# Engineering a nanobody against 5-carboxymethyl-2-hydroxymuconate isomerase

The target is 5-carboxymethyl-2-hydroxymuconate isomerase from Pseudomonadota.

Target sequence: MPHLIIEYSGNLTDFDTSGALKALNQAVAASGQVADTLDIKARAVRQDTYFVGEPGEDQTRHGFVHVTLLLLAGRTPQAKLAISQSLMEVLQTLHYPPSLRVQFSVELRDMERETYGKAFRPASA

Starting nanobody, numbered sequentially rather than by an antibody scheme: EVQLVESGGGLVEAGGSLRLSCVASGLTPRTAGMAWFRQVPGQEREFVSHIGLALGLTYYADSVKGRFTISRDNAKNAMYLQMNELKPDDTAVYYCAAKELYLGEITSPEGYDFWGQGTQVTVSS

Computed backbone of the complex, before any changes:
Amino acid sequence: MPHLIIEYSGNLTDFDTSGALKALNQAVAASGQVADTLDIKARAVRQDTYFVGEPGEDQTRHGFVHVTLLLLAGRTPQAKLAISQSLMEVLQTLHYPPSLRVQFSVELRDMERETYGKAFRPASA
Amino acid sequence: EVQLVESGGGLVEAGGSLRLSCVASGLTPRTAGMAWFRQVPGQEREFVSHIGLALGLTYYADSVKGRFTISRDNAKNAMYLQMNELKPDDTAVYYCAAKELYLGEITSPEGYDFWGQGTQVTVSS
């Protein structure tokens, strides 16, 4: 039931969102913490309106990528830390405009098991 | 406490090879990555290479890409730097470093929490 969300500043021109999503999903799958890897659903959202730091900061020099991973509760802090560090490693390998100082962050959040709903509809021929 | 001990430095002719080793003790699940830095007297420490401990993804300074290879052996808690095609400009003290959590840039010495004592590499022309 993992949900992976990339939010990135719109000044990351030519950001390879498809490559980023694939690499991040592979890292989540490799963690061994997801029984069915088809449950990993990832998406990327460009932030067209954003601001970094205080009003005097030169906005042309700064970008960011923030990854949120939502997991059903119950994993240990150690397992979640290992996933977080894996996702951070992936973010370090991606290509970004060389004129930007890009900040990376990863946040894992537990989802409540008691209120989570999931189902599927089989594909029909 | 994390302790790092480098070895493998020495004198080598230009075009030659050396392999540096860093044996680590006291690593914890919070240890995110390890790196090599180098320093010539009177200069700032220069980033050489980084390896993430979760996925093993690697980074290299442009000046060493294609010539140096960072690797690790998890069973031995060891990190290696294979240095090929050595040049006189590679002469420096090489430091092993470890970082807890990915905070800040992996190429900055200030982002690393633990340091070895250094090993001298001297490349003669």

All structures and binding changes described here are computational predictions, not measurements.

## CDR2 and CDR3 along the target helix

The first mutant makes two substitutions in the binder's CDR2 loop, A to Y at position 54 and L to M at position 55. A54 rests against target Q85 and S86, L55 against S86 and E89, and each forms a backbone hydrogen bond with E89. Predicted affinity is greatly improved, and this mutant becomes the working design.

Y54 keeps the same partners, while M55 also reaches target A27. In CDR3, L101 now meets target Q85, and Y102 gains hydrogen bonds to Q85 and E89, although binder R30 and L53 lose their backbone bonds. The larger ring and flexible methionine may seat the loops better, but neither can be credited alone.

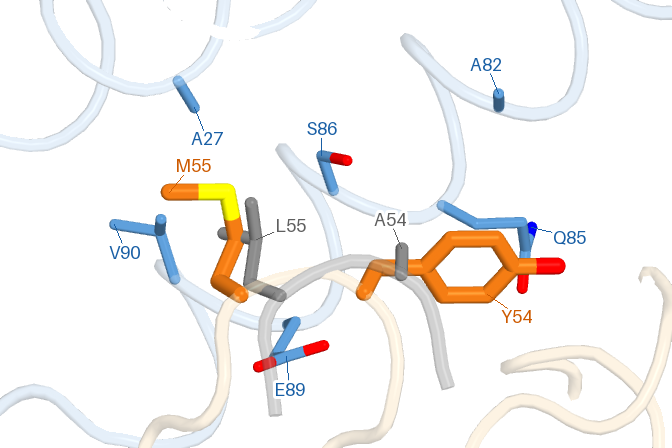
A to Y at position 54 and L to M at position 55 near target A27, Q85, S86 and E89, with old side chains gray, new ones orange and target residues blue. The close-ups each come from a single predicted structure, whose polar contacts are dashed; the text follows the consensus of the predictions, so the two can differ.

The next mutant changes L to F at position 101, where leucine touches target L81 and Q85. The computed change in binding is a decrease. Phenylalanine touches the same residues, but binder Y102 loses its hydrogen bonds to Q85 and E89, while P29 and R30 in CDR1 gain backbone bonds to Q85. The bulkier ring probably nudges its neighbour out of position.

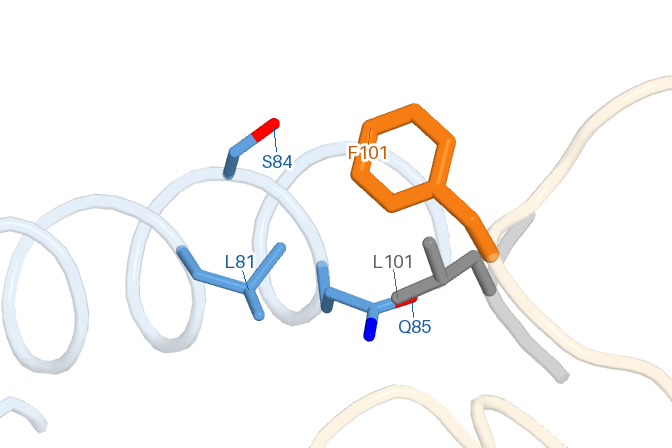
L to F at position 101, beside target L81, S84 and Q85.

Further along CDR3, I to P at position 106 replaces a side chain lying against target Q92. This variant is expected to be less able to bind. Proline still meets Q92, yet the hydrogen bonds from binder Y102 disappear again. Because proline restricts the backbone, it may alter the shape of the whole loop.

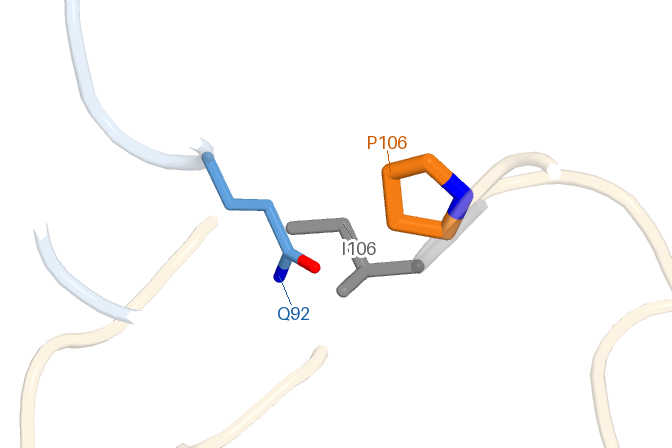
I to P at position 106, beside target Q92.

Another mutant pairs Y to T at position 59 with L to V at position 101. Y59 leans on target T93, and L101 on target L81 and Q85. Modelled affinity is reduced. The shorter side chains only graze T93 and Q85, binder Y102 loses its hydrogen bonds, and I106 leaves target Q92. Lost reach is a plausible cause, though the two effects cannot be separated.

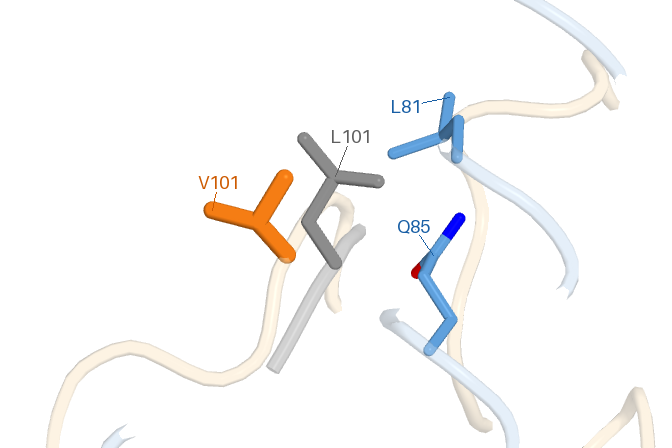
L to V at position 101, beside target L81 and Q85.

## Side chains around target Q85 and E89

The substitution L to Y at position 57 alters a residue that nestles against target E89, V90 and T93 and makes a backbone hydrogen bond with E89. The prediction is a decrease in binding. Tyrosine keeps the packing but loses that bond. Binder Y59 and L101 also lose contacts, as CDR1 gains them at target Q78 and Q85. The ring seems too bulky for this spot and may tilt the binder.

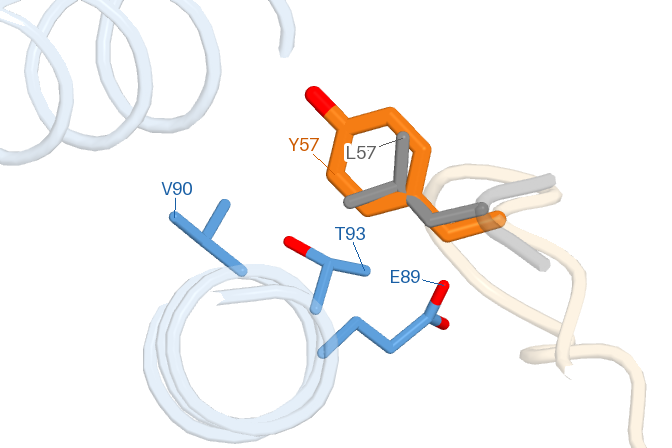
L to Y at position 57, beside target E89, V90 and T93.

Next, Y to F at position 54 is combined with L to F at position 101. Y54 contacts target Q85, S86 and E89, while L101 touches target L81 and Q85. The variant is predicted to bind less well. F54 retains the tyrosine's contacts and adds target A82, and F101 keeps the leucine's, but binder Y102 loses its bond to E89. Since F101 is unfavorable by itself, this mutant does not show whether the hydroxyl of Y54 matters.

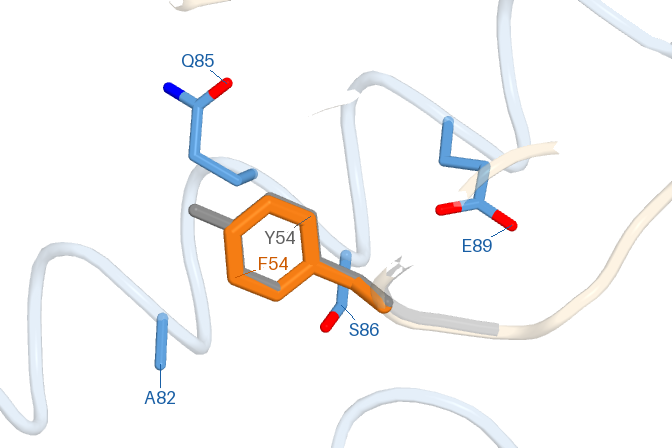
Y to F at position 54, beside target A82, Q85, S86 and E89.

A further pair is Y to N at position 54 and L to M at position 57. The tyrosine covers target Q85 and S86, and the leucine covers E89, V90 and T93. Computed affinity falls. M57 preserves the leucine's contacts, whereas N54 no longer reaches Q85. Binder L101 also leaves Q85, and Y102 loses its backbone bond there. This pattern points toward the small, polar asparagine, without clearing the methionine.

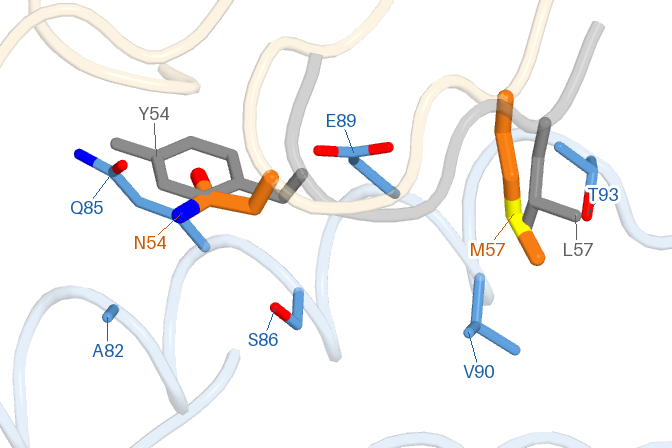
Y to N at position 54 and L to M at position 57, near target Q85, S86, E89, V90 and T93.

The substitution Y to H at position 102 replaces a residue that lies across target Q85, M88 and E89 and hydrogen bonds with Q85 and E89. The modelled effect on binding is a decrease. Histidine finds no stable contact with the target, and binder Y59 parts from target T93. The smaller, more polar ring probably cannot cover the nonpolar surface around M88 as tyrosine does.

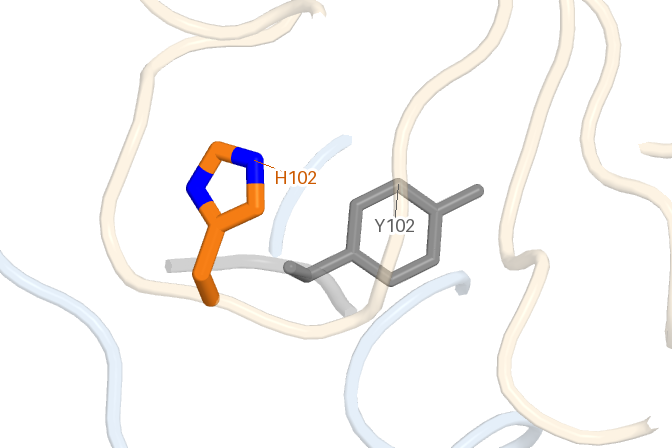
Y to H at position 102, with the previous binder superimposed on the new pose.

## The edge near target Q92

The next mutant changes I to L at position 106, where isoleucine contacts target Q92. It is expected to bind about as well as the working design, which keeps isoleucine. Leucine only brushes Q92, and the other contacts hold. Close packing here may matter less than preserving the shape of the loop.

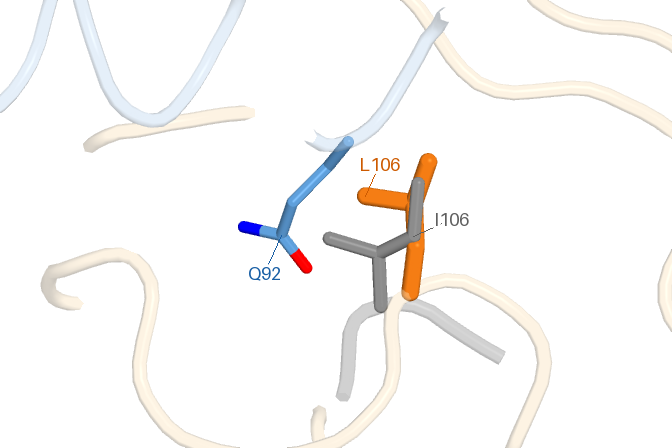
I to L at position 106, beside target Q92.

Another mutant joins G to T at position 52 with I to Q at position 106. The glycine just grazes target E89, and the isoleucine sits against target Q92. Predicted affinity is greatly reduced. No reliable bound arrangement emerges, so contacts cannot explain the loss. Threonine may crowd CDR2, or polar glutamine may unsettle CDR3, but neither is tested alone.

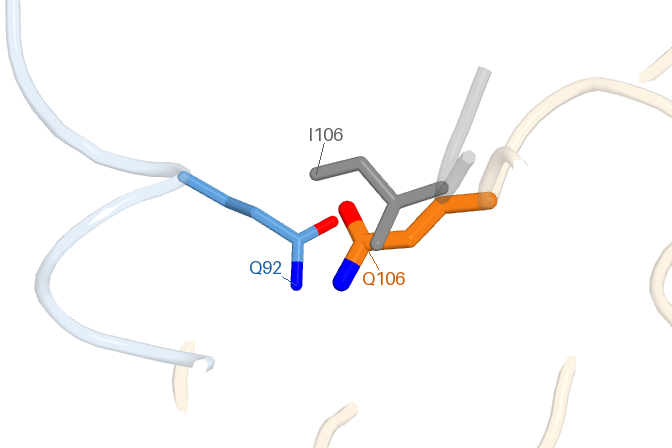
I to Q at position 106, beside target Q92.

## The CDR2 loop and the base of CDR3

The single substitution Y to V at position 54 removes the ring lying on target Q85 and S86. Binding shows a computed decrease. Valine keeps S86 and the backbone bond to target E89 but loses Q85. As with asparagine, binder L101 and the backbone bond of Y102 also let go of Q85, suggesting that a large residue at 54 helps hold CDR3 against the helix.

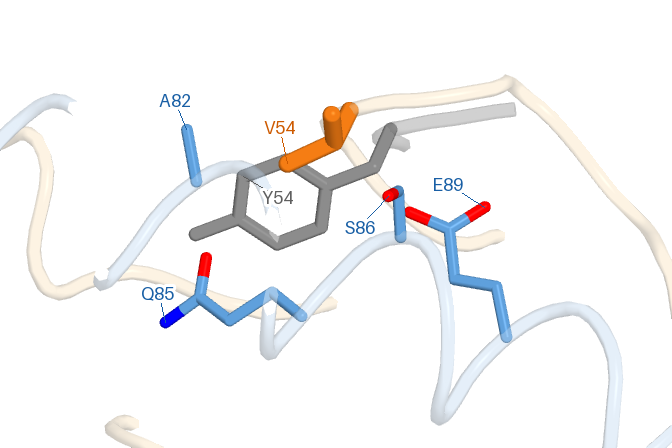
Y to V at position 54, beside target A82, Q85, S86 and E89.

Next door, L to F at position 53 changes a residue in only glancing contact with target E89. This variant is predicted to be better able to bind, and it becomes the working design. F53 makes a backbone hydrogen bond with E89, with no contact changes elsewhere. The ring presumably acts indirectly, by settling the loop. That bond also appears in less favorable mutants, so it is unlikely to be the whole explanation.

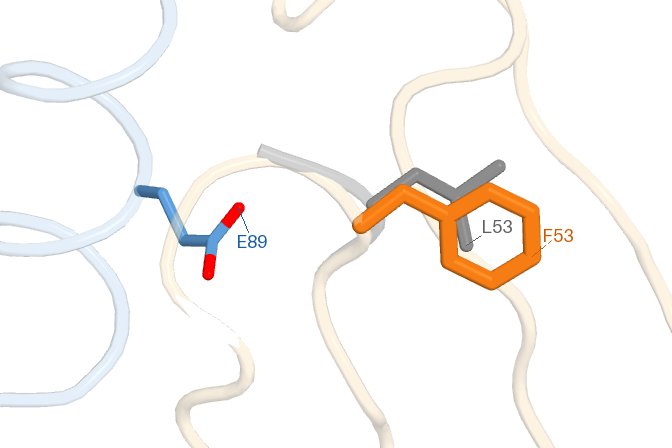
L to F at position 53, beside target E89.

The following mutant has T to Y at position 58, where threonine scarcely reaches target T93. Modelled affinity is essentially unchanged, and threonine stays. Tyrosine makes the same marginal contact, so the added bulk probably points away from the interface.

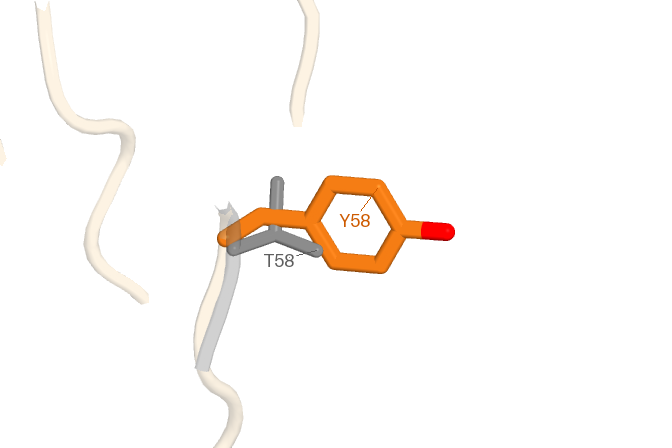
T to Y at position 58 of the binder.

At the base of CDR3, K to M at position 99 replaces a lysine that has no persistent contact with the target. The predicted change in binding is an increase, and the substitution joins the working design. Methionine makes no lasting contact either, but binder G104 gains a backbone hydrogen bond with target Q92, while Y102 loses its bond to target E89. Exchanging a charged side chain for a nonpolar one may let CDR3 settle differently.

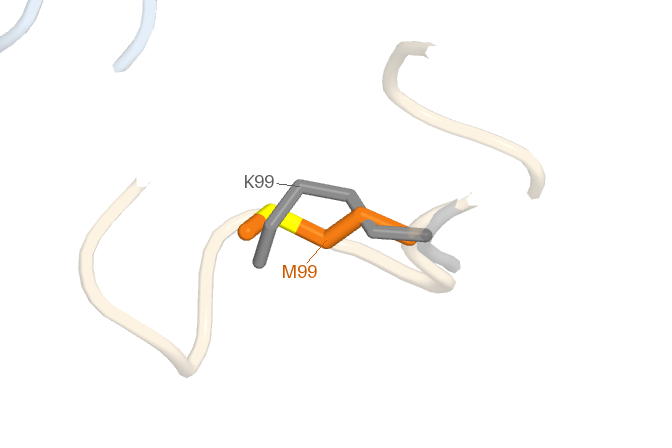
K to M at position 99 of the binder.

With F53 and M99 in place, Y to V at position 54 is tried again. The tyrosine now lies against target A82 as well as Q85 and S86. The variant is expected to be far less able to bind. Valine retains A82, S86 and the backbone bond to E89, but Q85 again loses its packing with binder positions 54 and 101 and its backbone bond with Y102. Binder M55 also slips off target A30. The improved arrangement appears to depend even more on the large ring.

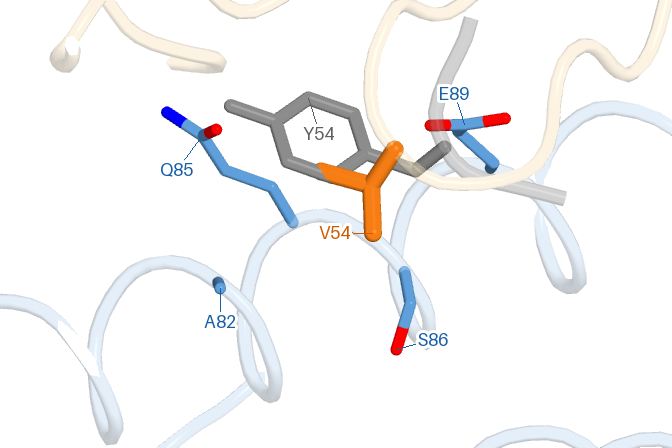
Y to V at position 54, near target A82, Q85, S86 and E89.

A related mutant combines Y to V at position 54 with I to L at position 106. Y54 covers target A82, Q85 and S86, while I106 now has both packing and a backbone hydrogen bond with target Q92. Computed affinity drops sharply. V54 loses Q85, and L106 touches Q92 without the bond. Valine alone has a large cost and is the likely cause here, and leucine does not rescue it.

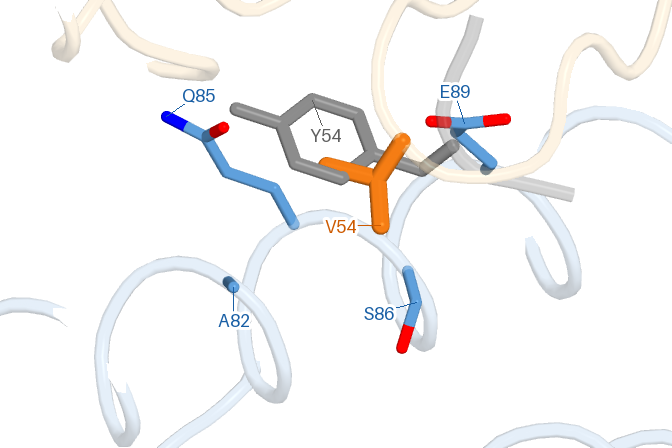
Y to V at position 54, shown with target A82, Q85, S86 and E89.

## The whole interface

The best design overall carries L to F at position 53, A to Y at position 54, L to M at position 55 and K to M at position 99. It is predicted to bind far better than the starting nanobody, and its interface is modelled with confidence.

Final sequence: EVQLVESGGGLVEAGGSLRLSCVASGLTPRTAGMAWFRQVPGQEREFVSHIGFYMGLTYYADSVKGRFTISRDNAKNAMYLQMNELKPDDTAVYYCAAMELYLGEITSPEGYDFWGQGTQVTVSS

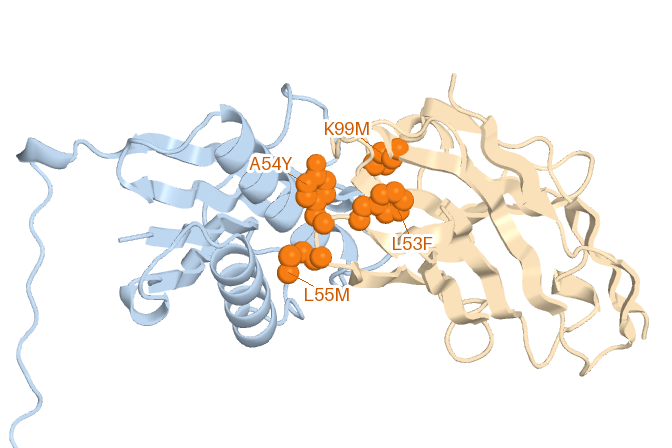
The final complex, with the target pale blue, the binder pale orange and side chains that differ from the start as orange spheres.

The predictions favor a binder that grips the target helix from A82 to T93 with CDR2 and CDR3. Binder residues 54 to 57 form backbone hydrogen bonds with target E89, an arrangement well suited to a carboxylate. Around it, the favored side chains are a large aromatic at 54 over target A82, Q85 and S86, and leucine at 57 against V90 and T93. Methionine at 55 reaches target A27 and A30, though its benefit is never isolated. At the edge, binder Y59 rests on target T93 and H95, and framework K65 hydrogen bonds with H95.

In CDR3, the predictions favor leucine at 101 against target Q85, tyrosine at 102 across Q85, M88 and E89, and isoleucine or leucine at 106 near Q92, which also bonds with binder G104. Phenylalanine at 53 and methionine at 99 appear to help by shaping the loops. The predictions argue against small side chains at 54, tyrosine at 57, phenylalanine at 101, histidine at 102 and proline at 106, and against pairing T59 with V101 or T52 with Q106.